# Side-chain swaps in a nanobody against a TonB-dependent siderophore receptor

The target is a TonB-dependent siderophore receptor from Pseudomonas.

Target sequence: MTPYAGVVYDLNDVHSVYASYTSIFKPQPYRNQAGKLLEPREGDNYELGLKSEYFGGRLNTAFALYEVKLDNDAVADGTVAGSDGLITAYRAEKTTTRGIDMEVSGKLAPGWNLAASYTHSRVKDNDGERVKTTIPMDMFKLWSTYQLPGELERLTVGGGVNWQSGMHFTATPWQVGNPVKIKQGDYATVGLMARYQFTRQWSATATVNNLFDKQYFSSFDDNFNSASYGEPRNFMLSSKLEF

Starting nanobody sequence: QVQLQESGGGLVQAGGSLRLSCAASERISSLLQMGWFRQGPGKEREFAAAILWRLDVTYYADSVKGRFTISRDNDKNTVYLQMNSLKPDDTAVYYCAARKRGRELFPTKPSDMDYWGQGTQVTVSS

Here is the predicted structure of the unmutated complex.
């Protein structure tokens, strides 16, 4: 059961402010150095935000500041025996997360769609040191499409960017005799699309993802000393028939 | 498809040194790991040394730590294994291996590797 309380106040027809509180309870799969599961994460989330609706709700923006205080949050602390050798062990810690979320979505004009978001999040332990370093502190996403005017109205073009700040963790795999810092700096990928409307019911869309063939890890899993690779440049052609 | 070509094997006396080379047919920066495995007489193929390409991290089997050093030359698409203080127990066919996809950061099992060279014999006499 997660208690919740919130207040919303409409400043005018466009802007609303809100403040909210949410309690947190979430079981977790992490083990300490003795091999025992940590107790569930418990805590409080405080949020203050501004929501805005423009053009009769066709374009929406949101801005939020938040602070999450957790007990029993898992923080890396040595190693413990796993199925194939040593894996990261964790300790329960009091952590504080402070962050910013920004979003915009909707239509800037007829035929012009936009979705963008920016998040900032920093997690600190009780000593003020940054933890959860496998989670990027900053992320930005942008996607926009534009239906061309006039004689090219059957053609919609678009593009976007996914960017994130760096990630790291320290591992001591038995295969390596010393602690090793595993690190990736910030990176960005770019996508493009084009859609052609052959008839009112039939369209085709061509998309390229990761246009510049950026090689990157999409995530680190310090619990298992593993990583997921981001997809290389790829192309997609799809067709849509509506009734 | 990655092709791997080993060279540098041979006969050496105990205490001696050899350097193995493995050339790859494509840019080694497109690979996750390259490394060396070895198979002694009547034994299974075992891990010796590897380099995690994108993070520039090297790692070694306990039996060769301090004696073997893996290194690379990106311009030549080649990895090297410098083997010092060789022992008769180091006698084996040495295989170059590479891995292009996967999630494990420090794989040490032969089944984790995607591409293999043909092997080069190293014999250490007593």

All structures and outcomes here are computed predictions about the interface, and none has been tested by experiment.

## Tyr59→Asn

Tyr59, in the nanobody's CDR2, rests against target Gln175 and Val176. With asparagine there, the candidate ranks worse than the starting design, which remains the current lead. The new contacts are uncertain, but a small amide probably cannot cover this loop as the ring does.

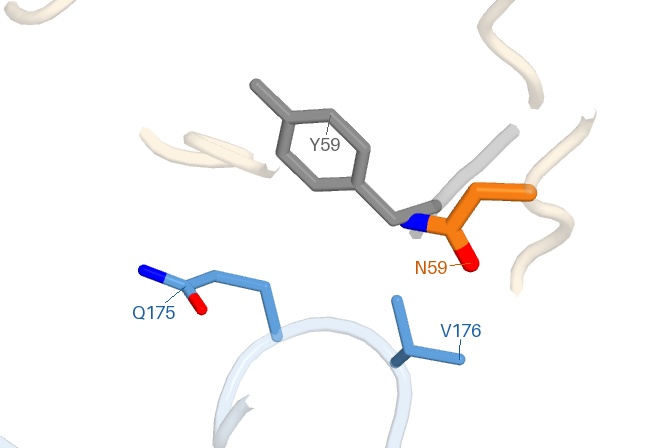
Tyr59→Asn beside target Gln175 and Val176, with the old side chain gray, the new one orange and target residues blue. Only one of the repeated predictions is pictured each time, with dashes for its possible hydrogen bonds; the discussion ignores those that don't recur across predictions.

## Leu32→Ser and Leu105→Ile

Leu32 in CDR1 touches target Tyr229. Leu105 in CDR3 lies against target Phe169, Asn225, Ser226 and Ala227, sharing a backbone hydrogen bond with Asn225. Together the swaps are predicted to diminish binding and are dropped. Neither new residue is placed reliably; either might weaken a nonpolar contact.

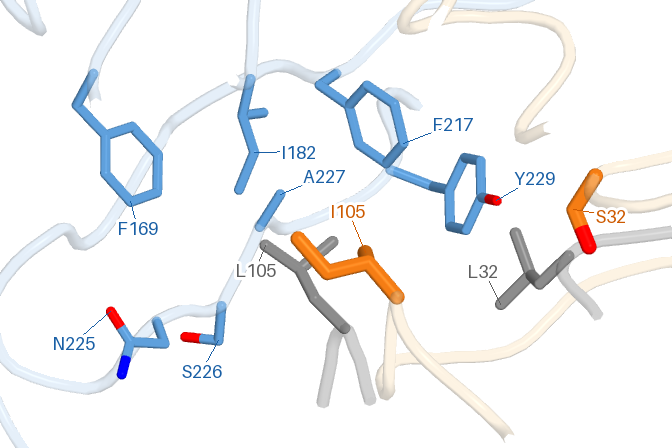
Leu105→Ile and Leu32→Ser, with target residues including Phe169, Asn225 and Tyr229.

## Arg101→Ile

Arg101 in CDR3 has no consistent partner on the target. Isoleucine ranks about the same, so arginine stays. The candidate's pose is unclear, but there may be little contact to lose at this stage.

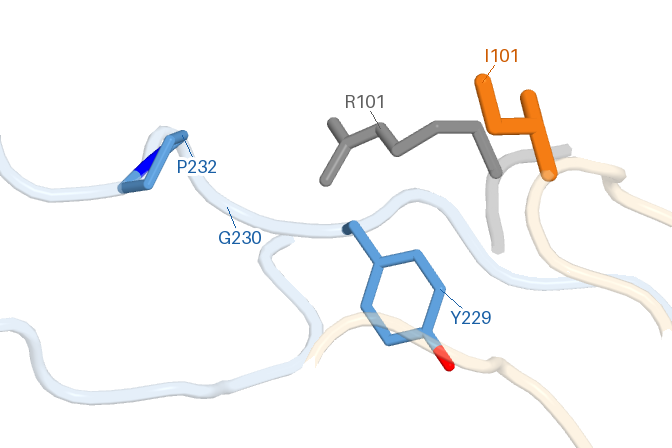
Arg101→Ile near target Tyr229, Gly230 and Pro232.

## Tyr59→Arg and Phe106→Tyr

Both nanobody positions meet the same target loop: Tyr59 touches Gln175 and Val176, while Phe106 in CDR3 touches Pro173 and hydrogen-bonds through its backbone to Gln175. Phe106 also reaches target Ile182. The predicted effect is negative, and the lead stands. No dependable pose emerges, though added polarity may suit this partly nonpolar surface poorly.

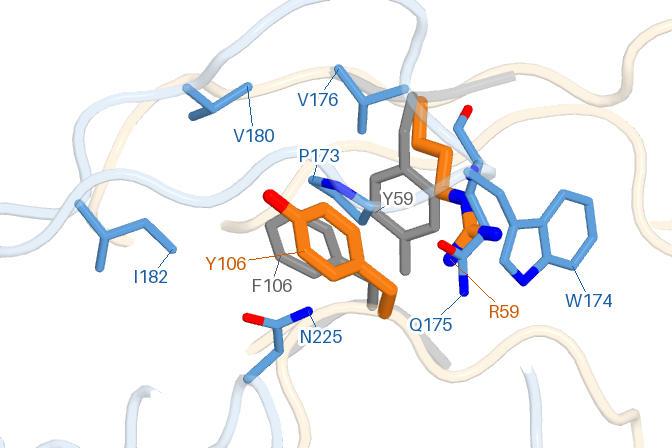
Phe106→Tyr and Tyr59→Arg laid onto the earlier pose, near target Pro173, Gln175 and Val176.

## Arg103→Glu

Arg103 in CDR3 pairs its backbone with that of target Ala227 and hydrogen-bonds to target Ser228. Reversing the charge leaves the ranking essentially unchanged, and the swap is not kept. Glutamate's contacts are unresolved, but positive charge seems unnecessary here.

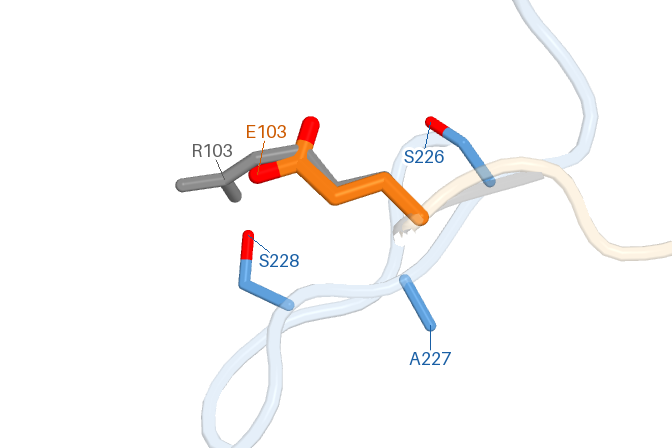
Arg103→Glu beside target Ser226, Ala227 and Ser228.

## Leu55→Phe, Arg103→Tyr, Glu104→Asn and Leu105→Ile

Leu55 in CDR2 contacts target Ile182 and Phe217. Nanobody residues 103 to 105 follow the target strand from Asn225 to Ser228, with Glu104 only grazing it. This candidate ranks about level with the current lead and is set aside. Its geometry is uncertain, and the tie could reflect either neutral swaps or effects that cancel.

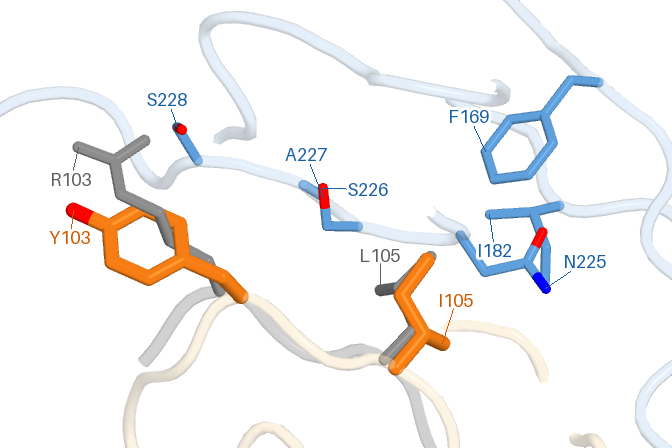
Leu105→Ile and Arg103→Tyr along target Asn225 to Ser228.

## Leu55→Val, Arg103→Lys, Leu105→Val and Phe106→His

Between them, the nanobody's Leu55, Leu105 and Phe106 cover target Phe169, Pro173, Ile182 and Phe217, while Arg103 bonds to target Ala227 and Ser228. The combination ranks worse and is discarded. The new side chains cannot be located with confidence, but smaller or more polar ones plausibly bury less hydrophobic surface.

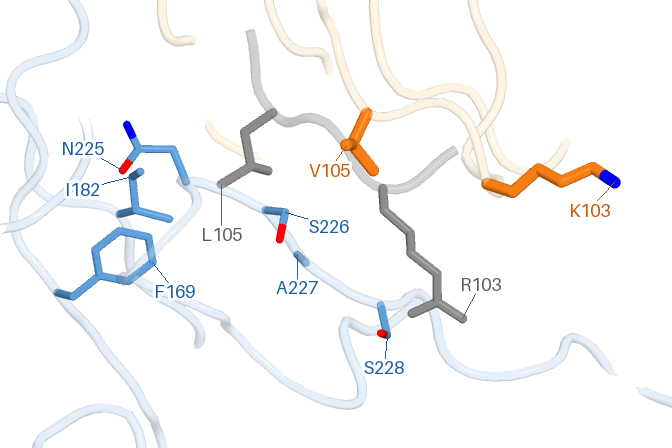
Leu105→Val and Arg103→Lys laid onto the earlier pose, near target Phe169, Ile182 and Ser228.

## Gly102→Leu and Leu105→Ile

Gly102 in CDR3 brushes target Ala227 and Tyr229, and nanobody Leu105 sits against target Phe169 and the Asn225 strand. The pair has a negative predicted effect, so the lead holds. With no trustworthy pose, crowding beside the strand is only a possible explanation.

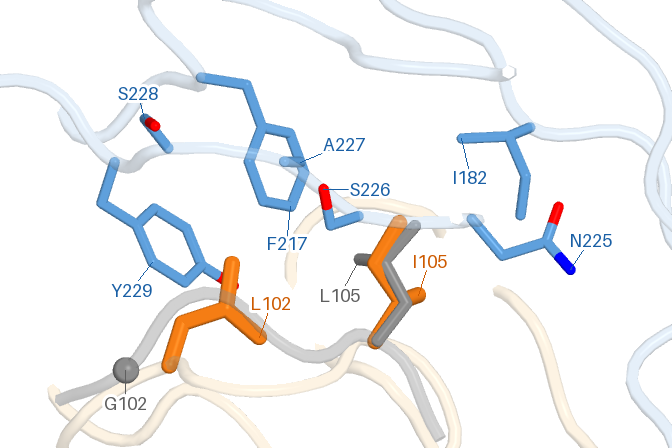
Leu105→Ile and Gly102→Leu along target Asn225 to Tyr229.

## Ser29→Leu, Arg54→Leu, Gly102→Asn and Phe106→Lys

Arg54 in CDR2 contacts target Gln215, Tyr216, Phe217 and Tyr229 and hydrogen-bonds to the Gln215 backbone. The nanobody's Ser29 and Gly102 make only glancing contact, while its Phe106 covers target Pro173 and Ile182. These swaps are predicted to diminish binding and are rejected. The resulting contacts are unknown; losing Arg54 or Phe106 is a reasonable suspect.

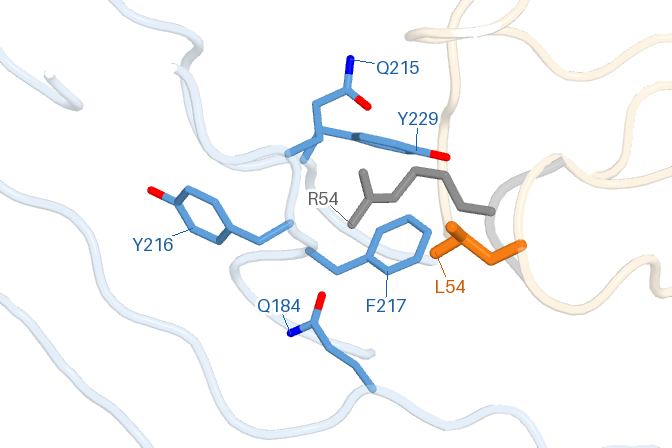
Arg54→Leu laid onto the earlier pose, near target Gln215, Phe217 and Tyr229.

## Arg103→Gly and Glu104→Asn

Nanobody Arg103 bonds to target Ala227 and Ser228, and its neighbor Glu104 skims target Asn225 and Ser226. The candidate ranks better and becomes the current lead.

Gly103 keeps the backbone bond to Ala227 but loses the Ser228 bond, and Asn104 remains peripheral. Elsewhere, nanobody Leu32 gains contact with target Phe217. Glycine may let the backbone settle more easily against the strand, although the two swaps are not tested separately.

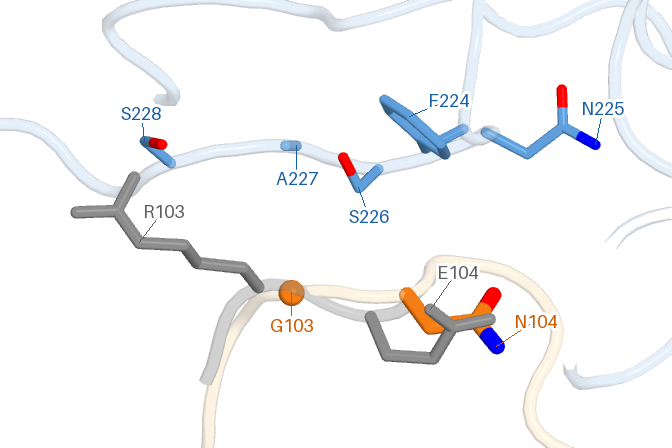
Arg103→Gly and Glu104→Asn along target Phe224 to Ser228.

## Tyr59→Ala

In the new lead, Tyr59 leans on target Val176. Trimming it to alanine has a negative predicted effect, so tyrosine stays. The pose is uncertain, but this result and the asparagine swap both suggest that the large ring matters.

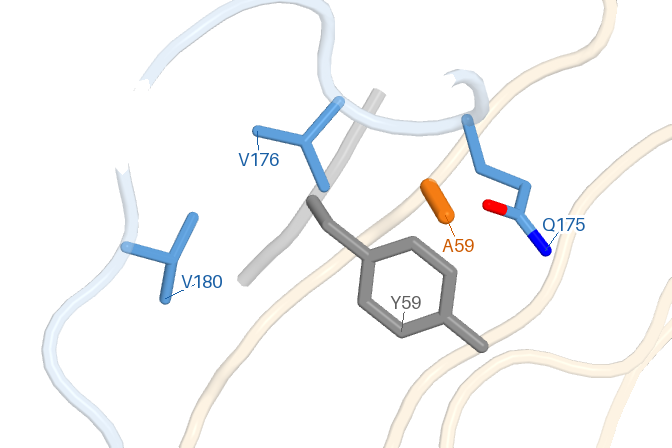
Tyr59→Ala beside target Gln175, Val176 and Val180.

## Gly103→Tyr

Nanobody Gly103 holds target Ala227 through a backbone hydrogen bond. Tyrosine ranks worse and is not adopted. Its placement is unresolved, but added bulk or lost flexibility could disturb the backbone pairing.

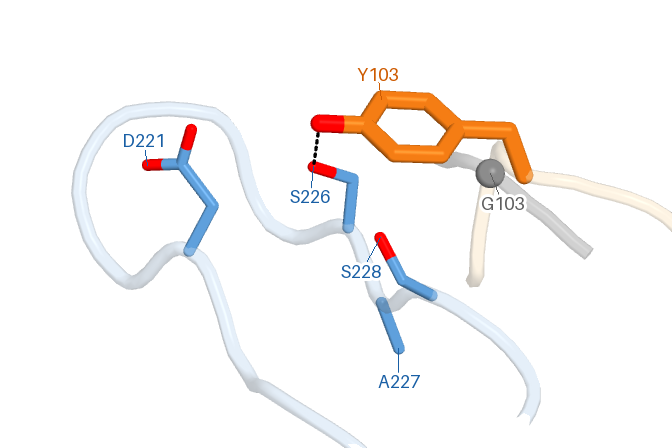
Gly103→Tyr near target Asp221, Ser226, Ala227 and Ser228.

## Ser30→Asp, Tyr59→Arg, Gly102→Asp and Leu105→Arg

The nanobody's Ser30 and Gly102 lightly touch target Tyr229, its Tyr59 meets target Val176, and its Leu105 lies on target Phe169 and the Asn225 strand. The predicted effect is strongly negative, and the lead is retained. No reliable structure results. Placing several charges against uncharged surface is probably costly, though no single swap can be blamed.

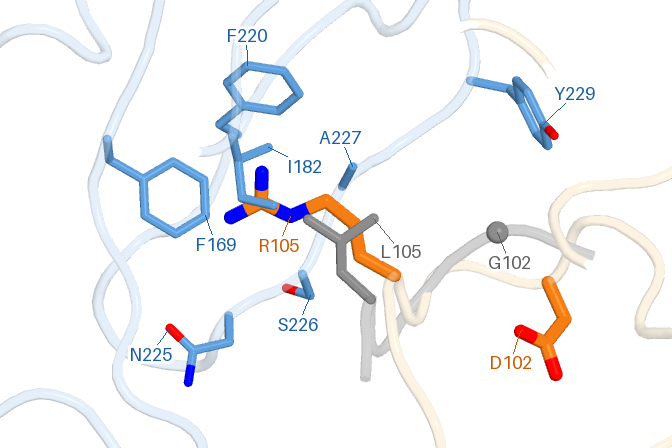
Leu105→Arg and Gly102→Asp laid onto the earlier pose, near target Phe169, Ala227 and Tyr229.

## Thr58→Ile, Gly102→Tyr, Gly103→Phe and Phe106→Trp

Thr58 in CDR2 makes no lasting contact. Both nanobody glycines lie by target Ala227, and Phe106 touches target Pro173, Ile182 and Asn225. Ranking far worse, this candidate is dropped. Its contacts cannot be assigned, but three enlarged side chains may keep CDR3 from approaching closely.

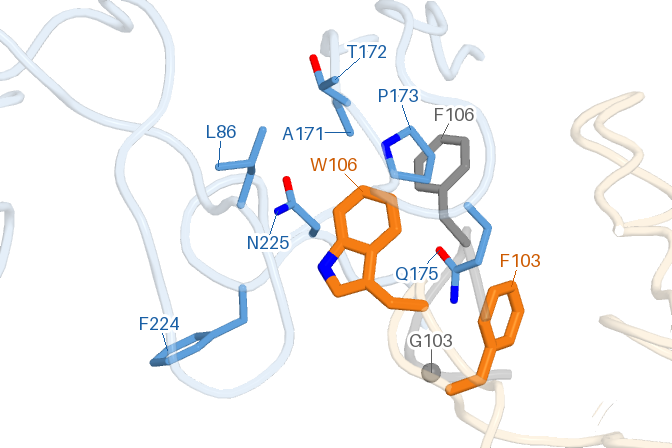
Phe106→Trp and Gly103→Phe, with target residues including Pro173, Gln175 and Asn225.

## Leu31→Asn and Leu32→Tyr

In CDR1, Leu31 grazes target Tyr229 and Leu32 contacts target Phe217. The predicted effect is about neutral, and both leucines stay. Neither new residue holds a steady contact. However, nanobody Arg54 gains packing and a hydrogen bond with target Tyr216, and nanobody Leu55 reaches target Gln184, perhaps offsetting the loss.

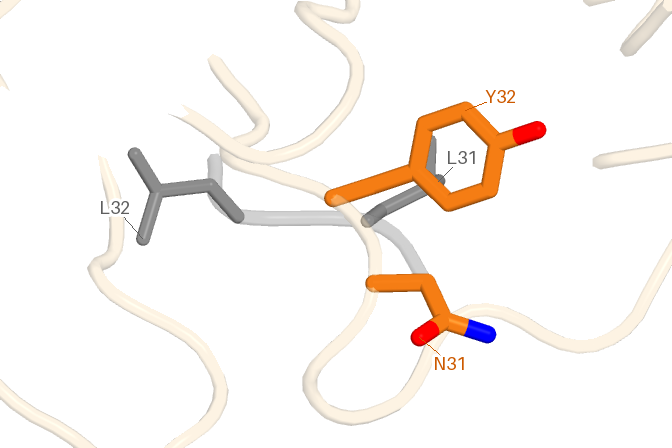
Leu32→Tyr and Leu31→Asn, with the old binder laid onto the new pose and no target residue close enough to draw.

## Leu55→Phe

In the current lead, Leu55 rests on target Phe217. Phenylalanine is predicted to boost binding and is carried forward.

The ring contacts target Ile182, Lys183, Phe217 and Phe220, while nanobody Phe106 gives up its contact with Ile182. A larger aromatic side chain apparently fills this hydrophobic patch more fully. The same swap appeared in an earlier tie, where its companions may have masked the benefit.

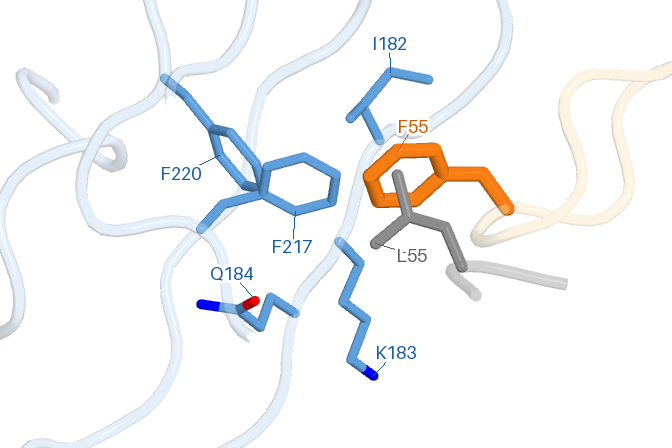
Leu55→Phe among target Ile182, Lys183, Gln184, Phe217 and Phe220.

## Leu31→Ile, Gln33→Lys, Asn104→Glu and Pro107→Gly

Nanobody Leu31 just reaches target Tyr229, and nanobody Asn104 skims target Asn225 and Ser226. Gln33 in CDR1 and Pro107 in CDR3 have no stable partners. The candidate ranks better and takes the lead.

Target Tyr229 now receives a hydrogen bond from the Ile31 backbone, pairs backbones with nanobody Arg101, and touches nanobody Ser30 and Arg54. Lys33 and Gly107 make no steady contact. The restored Glu104 sits near target Asp84, a potentially repulsive pairing, and nanobody Phe55 and Thr108 lose contact with target Lys183 and Gln175, respectively. The gains around Tyr229 plausibly outweigh these costs, but the credit belongs to the swaps as a group.

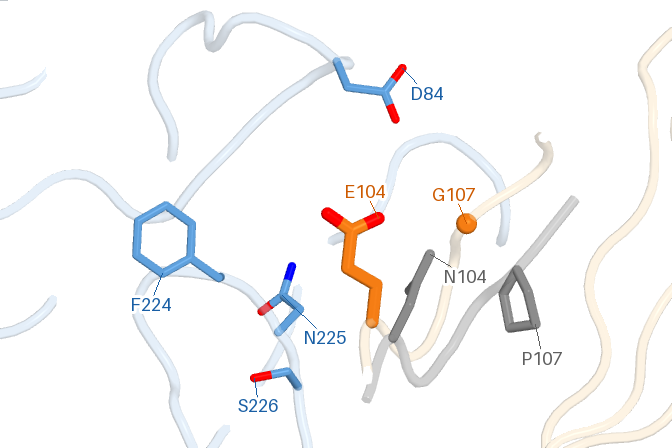
Asn104→Glu and Pro107→Gly near target Asp84, Phe224, Asn225 and Ser226.

## What this target wants from a binder

That candidate is the best overall and ranks far better than the start, with a confidently predicted interface. It carries Leu31→Ile, Gln33→Lys, Leu55→Phe, Arg103→Gly and Pro107→Gly.

Final nanobody sequence: QVQLQESGGGLVQAGGSLRLSCAASERISSILKMGWFRQGPGKEREFAAAILWRFDVTYYADSVKGRFTISRDNDKNTVYLQMNSLKPDDTAVYYCAARKRGGELFGTKPSDMDYWGQGTQVTVSS

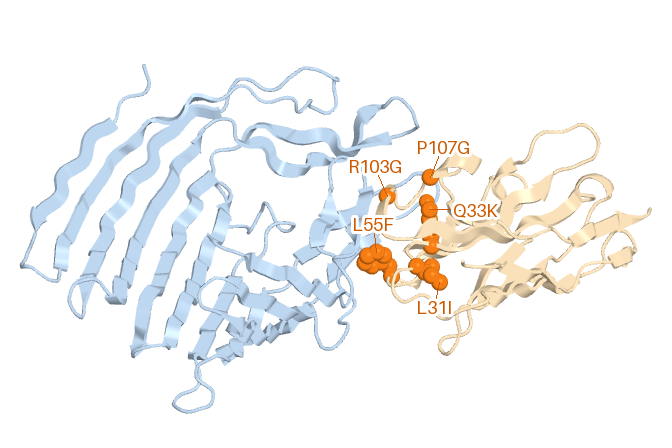
The final complex, with the target pale blue, the binder pale orange and side chains that differ from the start as orange spheres.

The predictions favor a CDR3 that runs along the target strand, with Arg101, Gly103 and Leu105 pairing backbones with target Tyr229, Ala227 and Asn225. Arg101, replaceable early on, now also forms a salt bridge with target Glu231. Glycine appears to suit nanobody positions 102 and 103.

Around this pairing, they favor hydrophobic and aromatic cover. The clearest cases are phenylalanine at 55, against target Ile182, Phe217 and Phe220, and tyrosine at 59, against the target's Gln175 loop. Leucine at 105, phenylalanine at 106 and the contacts of nanobody Ser30, Ile31 and Arg54 with target Tyr229 also look worth keeping, though that evidence comes from combined swaps.

The predictions disfavor small side chains at 59 and a bulky ring in place of Gly103. The largest predicted losses come from combinations that crowd CDR3 with aromatic rings or put several charges onto uncharged parts of the site.